Substitutions in a nanobody designed against an Actinomadura monooxygenase

The target was an antibiotic biosynthesis monooxygenase from Actinomadura.

Target sequence: MQKINIVRYQARPERADENQRLIEDVMAELGRDDPGGVRYAAFRLDGDTFLHIVVSEDGRDVLPSVPAFQEFQRELGDRLVPGTLSRTPAAQVGAYGFAAAEAAATAG

Starting nanobody, numbered sequentially along the chain: QLQLVESGGGLVQAGGSLRLSCTASGSVGYMGWFRQGPGKEREFVAYIYVRDGETYYADSVKGRFTISRDNAKNTLYLQMNSLKSEDTAVYYCAALDSNYGFREVWGKGTRVTVSS

Predicted starting complex, target first:
């Protein structure tokens, strides 16, 4: 059974580019290692806002074991604006073209 | 699972003082206070970043409230001085769980009532 969580937060303006770079490092490591058990997309919105869509398969929690994700998390508290974080469970109602968009995002 | 326990709320006369406490059961990245007054949206009060110790205050409380943290006790404090009737609210402690980076945890709140 998959679980989907949508995570949204605002980064401090001076830390937003670093936040993006750290996410890009996570995506690059996932692309290299291809561990399975997770589907993950991240977006940067206006106002230094980030949106993550994380799909976990069968209760597996893959991201915490990924070194680049550990690095992303290490100073996450220093990069966030408190009170802006939401984590919302969701159901997928559809997807189109994400595999192609995912490949383009990792290329760059 | 990170838990936050607030204390220190109560009834106080305008011009008085209170100190709120919030103890975290685990490692946190930031801690802060938010409040929700009757019929109002929850609003930011103050927060502190654990790593560098930087503090920030809402304009409405600047100069009257002081946020601080005892690292050994894993406890956040809010010293509230010169209290006004508009400070009446439920005060919530919030923290980012360091062990699960996408989890902001909120306490149950502690009520502060400022009588005129």
């Amino acid at each position: 059974m998959q679980k989907i969580n949508i995570v949204r937060y605002q980064a401090r303006p001076e830390r937003a580019d670093e936040n993006q770079r750290l996410i890009e490092d996570v995506m690059a490591e996932l692309g290299r290692d291809d561990p399975g058990g997770v589907r993950y997309a991240a977006f940067r919105l206006d106002g230094d806002t980030f949106l993550h869509i994380v799909v976990s398969e069968d209760g597996r929690d893959v991201l915490p074991s990924v070194p680049a994700f550990q690095e992303f998390q290490r100073e996450l508290g220093d990069r966030l604006v408190p009170g802006t974080l939401s984590r919302t469970p969701a159901a997928q109602v559809g997807a189109y073209g994400f595999a192609a968009a995912e490949a383009a995002a990792t290329a760059g | 699972q990170l838990q936050l326990v607030e204390s220190g709320g109560g009834l106080v006369q305008a011009g008085g003082s209170l100190r709120l406490s919030c103890t975290a059961s685990g490692s946190v990245g930031y801690m802060g206070w938010f409040r929700q007054g009757p019929g109002k949206e929850r609003e930011f009060v103050a927060y502190i970043y654990v790593r560098d110790g930087e503090t920030y205050y809402a304009d409405s409380v600047k100069g009257r409230f002081t946020i601080s943290r005892d690292n050994a006790k894993n406890t956040l404090y809010l010293q509230m001085n010169s209290l006004k009737s508009e400070d009446t609210a439920v005060y919530y402690c919030a923290a980012l769980d360091s062990n699960y980076g996408f989890r902001e945890v909120w306490g149950k709140g502690t009520r502060v009532t400022v009588s005129s």

Every structure and binding outcome described here came from computation, and none was measured.

The first mutant carried Y49F. The binder's Tyr49 lay against target residues Arg12, Gly77, Asp78 and Pro82 and hydrogen-bonded to the backbone of Leu80. Calculations indicated that Y49F disfavored complex formation, so the starting nanobody remained the working design. The mutant could not be placed reliably on the target. Phenylalanine lacks only the hydroxyl, which made the missing hydrogen bond the likely cause.

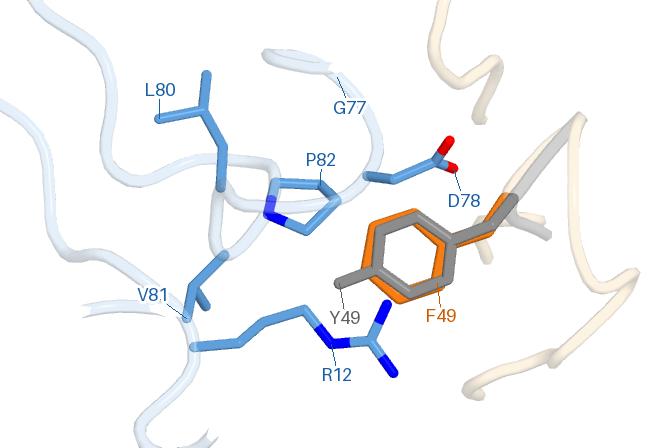
Y49F beside target Arg12, Asp78, Leu80 and Pro82, with the old side chain gray, the new one orange and target residues blue. Only one of the repeated predictions is pictured each time, with dashes for its possible hydrogen bonds; only those that persist from model to model count as bonds in the text.

G101N/F102T changed Gly101, which grazed target Gln73 and Leu76, and Phe102, which sat among the target's strand residues Val7, Tyr9 and His52 and helical residues Phe69, Phe72 and Leu76. With both substitutions made, the binder was predicted to bind about equally well, and neither was kept. Asn101 rested on target Arg87 and hydrogen-bonded to it, while Thr102 touched Leu76 and hydrogen-bonded to Gln73. These polar contacts may have offset the lost aromatic packing.

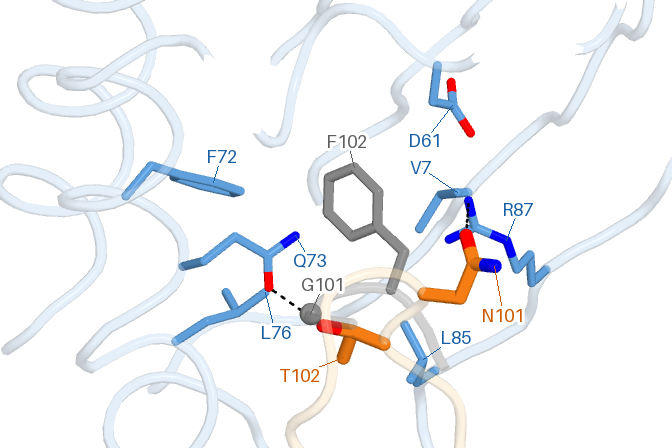
G101N/F102T with target Val7, Phe72, Gln73, Leu76 and Arg87.

Y47L/Y49D replaced two binder tyrosines that met target Pro82, including the one bonded to the Leu80 backbone. The modelled hold on the target was far weaker, and the pair was discarded. No dependable binding geometry emerged. Removing both rings and bringing a carboxylate near target Asp78 could each have contributed.

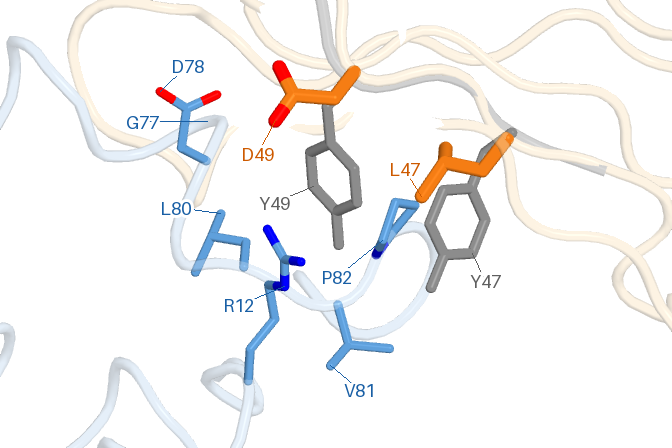
Y47L/Y49D laid onto the earlier design's pose, near target Arg12, Asp78, Leu80 and Pro82.

F102V put a small branched side chain in place of the ring lodged between the target's strands and helix. Affinity was estimated to be lower than that of the working design, which kept Phe102. Val102 reached only target Leu76 and Leu85. It was probably too short to fill this largely nonpolar pocket, and it brought none of the hydrogen bonds seen with G101N/F102T.

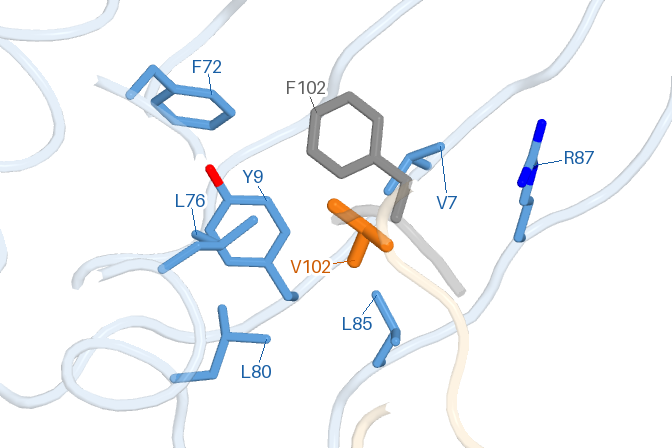
F102V among target Val7, Tyr9, Phe72, Leu76 and Leu85.

D52T altered the binder's Asp52, which only brushed target Arg12. Predicted binding improved greatly, and this mutant became the working design. Thr52 itself made just a glancing contact with target Asp78. Elsewhere, the binder's Gly101 gained a backbone hydrogen bond to target Arg87, and its Phe102 lost contact with target His52. Removing a negative charge near Asp78 may have helped, but the contacts did not readily explain so large a gain.

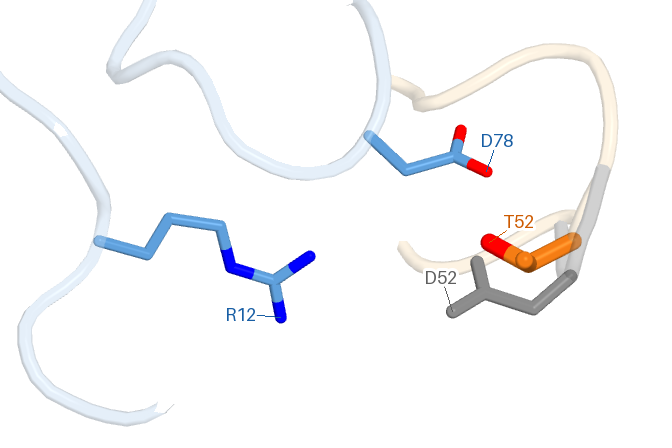
D52T with target Arg12 and Asp78.

Y49F was then made in the Thr52 background, where Tyr49 had the same partners as before. The calculations showed it strongly disfavoring complex formation, and tyrosine was retained. Phe49 still lay against target Arg12, Gly77 and Asp78, but had neither the bond to the Leu80 backbone nor the contact with Pro82. The hydroxyl appeared to fasten the ring to this target loop.

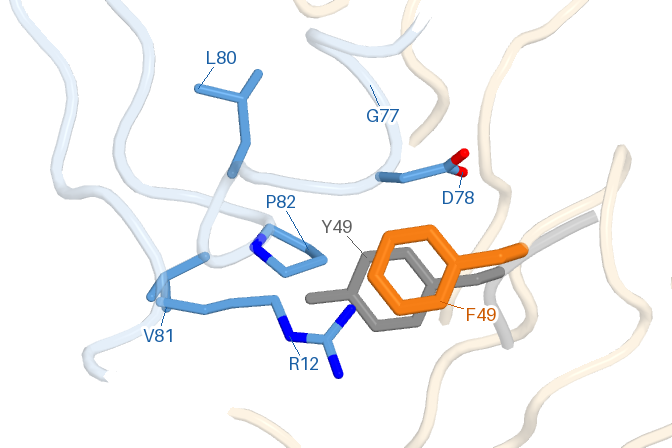
Y49F in the Thr52 background, with target Arg12, Gly77, Asp78, Leu80 and Pro82.

R103K/E104F changed adjacent binder residues. Arg103 stood near the like charge of target Arg87, while Glu104 touched target Gly83 and Leu85 and hydrogen-bonded to the Gly83 backbone. With these substitutions, the nanobody was expected to bind far worse, and both were dropped. The complex could not be modelled with confidence. Lysine preserved the charge, whereas phenylalanine could not make the glutamate's hydrogen bond, but neither substitution was tested alone.

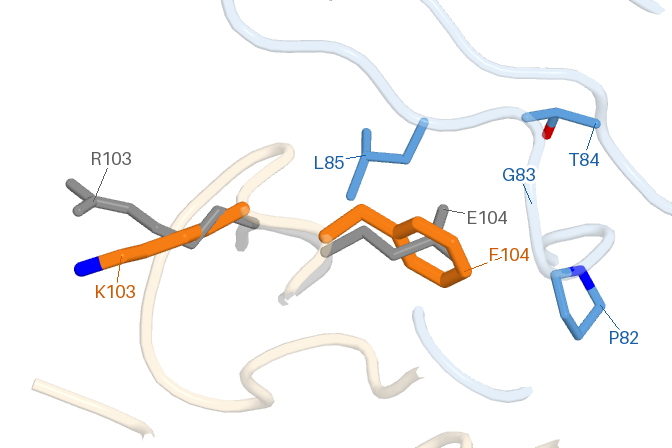
R103K/E104F laid onto the earlier design's pose, beside target Pro82, Gly83, Thr84 and Leu85.

R51G removed a binder side chain that formed salt bridges with Glu75 and Asp78 on a helical stretch of the target. The mutant's computed grip was much weaker, so Arg51 stayed. Gly51 scarcely reached target Asp78, and the bond from the binder's Gly101 to target Arg87 disappeared. The acidic patch had lost its countercharge, which probably accounted for much of the decline, and glycine may also have loosened the binder loop.

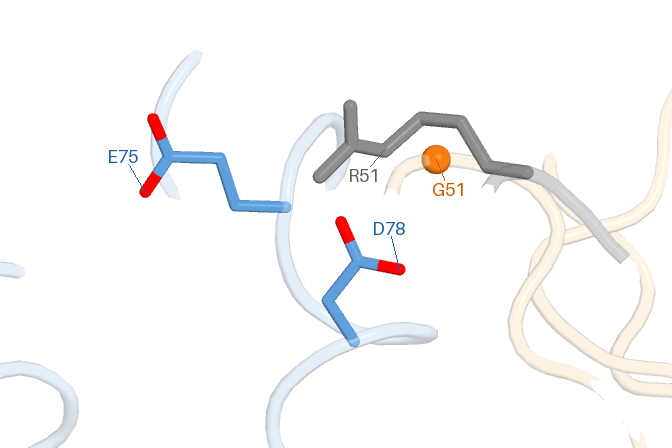
R51G opposite target Glu75 and Asp78.

Y30I/Y49E replaced the binder's Tyr30, which rested on target Leu80 and Pro82, together with Tyr49, which engaged the same loop. Estimated affinity fell far below that of the working design, and the pair was set aside. No trustworthy pose was obtained. Lost ring packing and a new negative charge near target Asp78 were plausible causes that could not be separated.

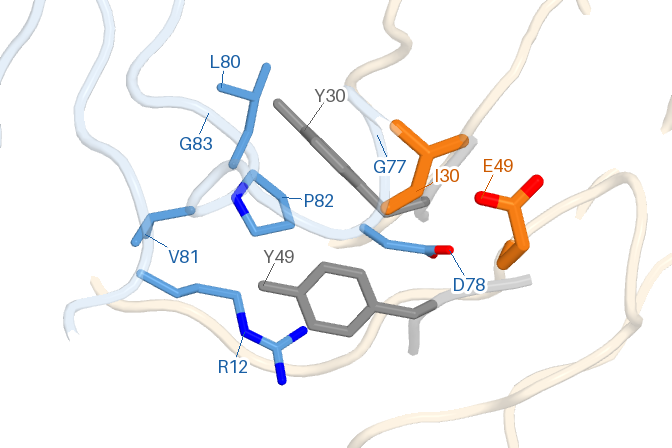
Y30I/Y49E with target Arg12, Asp78, Leu80 and Pro82.

Y30H alone placed a smaller, more polar ring where tyrosine had covered target Leu80 and Pro82. Binding was predicted to deteriorate sharply, and Tyr30 was kept. His30 touched only target Gly77. The binder's Phe44 and Phe102 gained contacts, but its Arg51, Leu96 and Gly101 lost their respective links to target Asp78, Leu80 and Arg87. Tyrosine probably suited the nonpolar loop residues better and helped seat the rest of the interface.

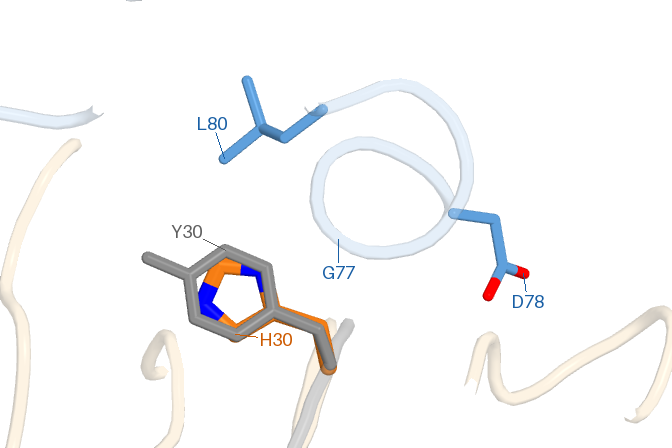
Y30H with the old binder laid onto the new pose, near target Gly77, Asp78 and Leu80.

G101A added a methyl group to the binder's Gly101, whose backbone was hydrogen-bonded to target Arg87. Calculations indicated that this favored complex formation, and Ala101 joined Thr52 in the working design. The bond to Arg87 gave way to packing against target Phe69, while the binder's Phe102 gained contacts with target Tyr9 and His52. The methyl probably covered nonpolar surface and helped settle the neighboring ring in its pocket.

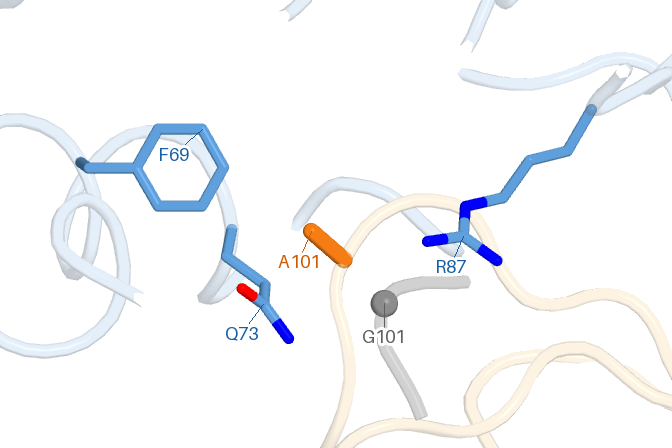
G101A with target Phe69, Gln73 and Arg87.

Y49N/Y56R exchanged the binder's Tyr49, still bonded to the target's Leu80 backbone, and Tyr56, which hydrogen-bonded to target Arg12. With this pair, the binder was predicted to bind worse, and the working design stood. The pose shifted, drawing the binder's Tyr30 and Tyr47 off target Pro82. Asn49 hydrogen-bonded to target Glu75 and Asp78, and Arg56 lay against the like-charged Arg12. The new bonds apparently did not repay the lost loop contacts and possible repulsion.

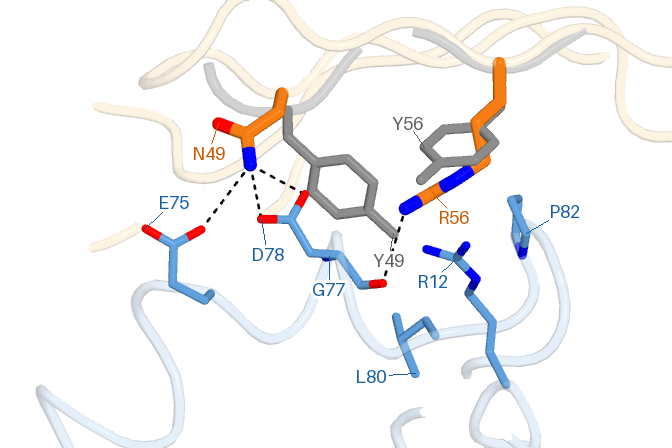
Y49N/Y56R with the old binder laid onto the new pose, near target Arg12, Glu75, Asp78 and Pro82.

E54S shortened and neutralized the binder's Glu54, the salt-bridge partner of target Arg12. The modelled hold was weaker, and glutamate was retained. Ser54 made no lasting contact with the target. The binder's Ala101 gained a backbone hydrogen bond to target Gln73, but this seemed insufficient to replace the ion pair.

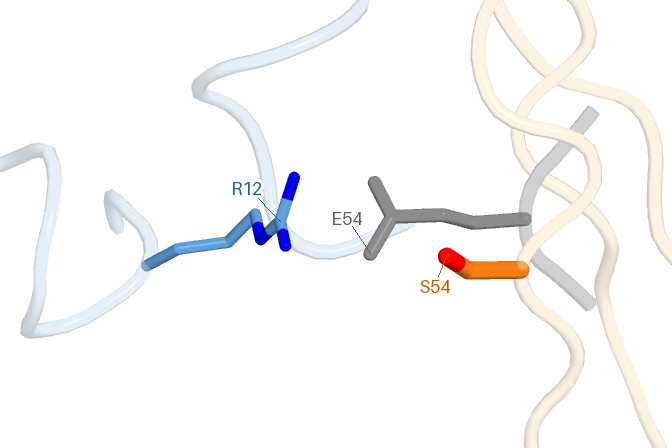
E54S beside target Arg12.

Y30M/A101Y changed Tyr30, then lying on target Gly77, Leu80 and Pro82, and Ala101, which touched target Phe69. Affinity was estimated to be much lower than that of the working design, and neither substitution was adopted. Met30 kept only Leu80, while Tyr101 reached target Pro64 as well as Phe69. The binder's Phe34 and Phe102 parted from target Pro82 and Leu85, respectively, and its Glu104 lost the bond to the Gly83 backbone. Either the missing ring at position 30 or the added bulk at 101 could have eased the binder off this loop.

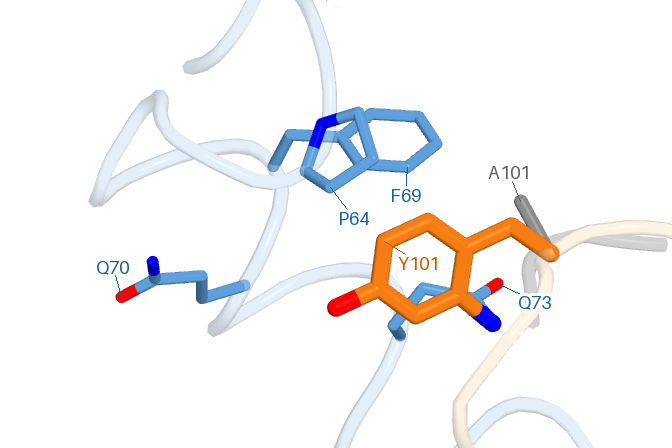
The A101Y substitution with target Pro64, Phe69, Gln70 and Gln73.

F102I replaced the ring that now contacted target Val7, Tyr9, His52, Phe69, Phe72, Leu76 and Leu85. Predicted binding deteriorated, so Phe102 remained. Like valine, Ile102 reached only Leu76 and Leu85. The binder's Ala101 also left target Phe69, and its Tyr30 and Tyr49 left Gly77. Hydrophobicity alone seemed a poor substitute for the reach and flat shape of the ring.

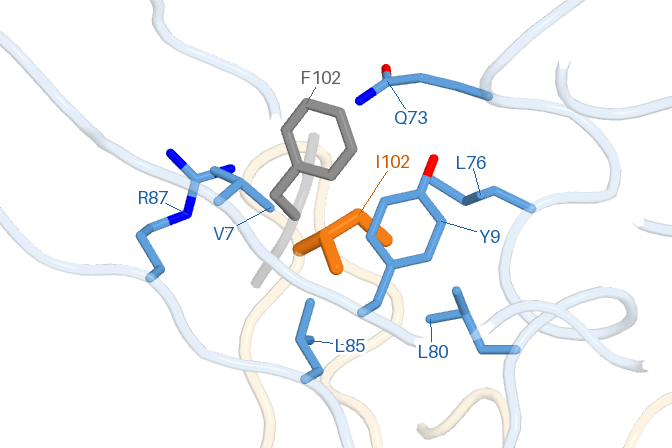
F102I among target Val7, Tyr9, Leu76 and Leu85.

Y56H/N99R altered the binder's Tyr56, hydrogen-bonded to target Arg12, and Asn99, which skimmed target Gln73. The pair was calculated to favor complex formation and entered the working design. His56 kept only a marginal contact with Arg12, while Arg99 made a backbone hydrogen bond to Gln73. The new bond may have outweighed the lost one, although neither substitution could be credited separately.

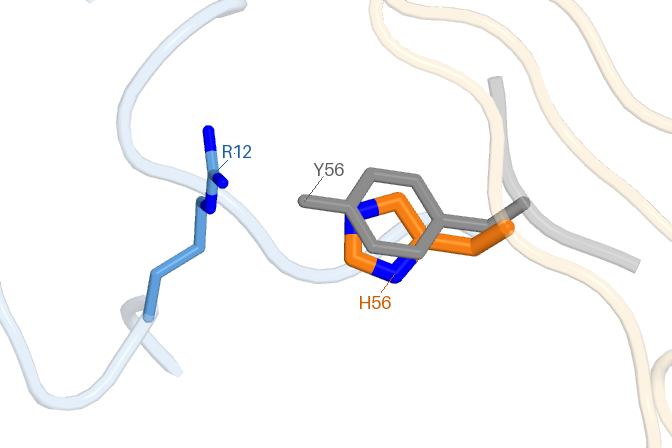
The Y56H substitution beside target Arg12.

The best design overall was D52T/Y56H/N99R/G101A. It was predicted to bind far better than the starting nanobody, and its interface was modelled with confidence.

Final sequence: QLQLVESGGGLVQAGGSLRLSCTASGSVGYMGWFRQGPGKEREFVAYIYVRTGETHYADSVKGRFTISRDNAKNTLYLQMNSLKSEDTAVYYCAALDSRYAFREVWGKGTRVTVSS

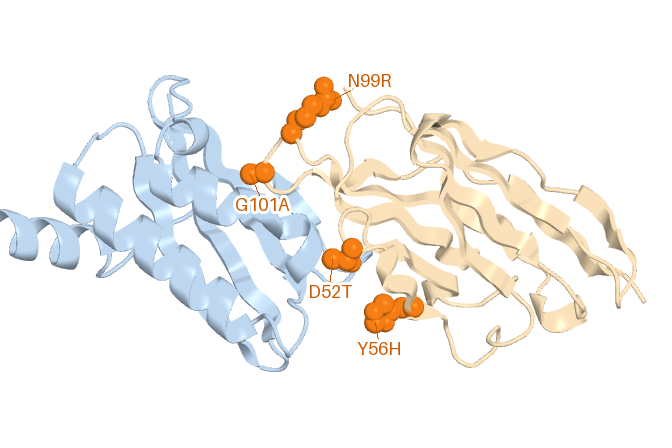
The whole final complex, with the target pale blue, the binder pale orange and the side chains that differ from the start as orange spheres.

Taken together, the predictions favored a binder that held the target's loop from Leu80 to Leu85 with aromatic rings and bonds to its backbone. On the binder, Tyr30 and Tyr49 were central, the latter with its hydroxyl intact, while Phe34, Tyr47, Glu104 and Trp106 also lined that loop. The pocket between the target's strands and helix was best filled by phenylalanine at binder position 102, with a small alanine beside it at 101. Complementary charges were favored too, with the binder's Arg51 facing target Glu75 and Asp78 and its Glu54 facing target Arg12. At the rim, neutral threonine was preferred to aspartate at binder position 52, and His56 and Arg99 were favored as a pair.

The predictions argued against replacing the binder's Tyr30 or Tyr49, removing the charge at 51 or 54, or putting valine or isoleucine at 102. An acid at 49, arginine at 56, tyrosine at 101 and phenylalanine at 104 also appeared in disfavored mutants, but only alongside other substitutions, so the case for avoiding each was less certain.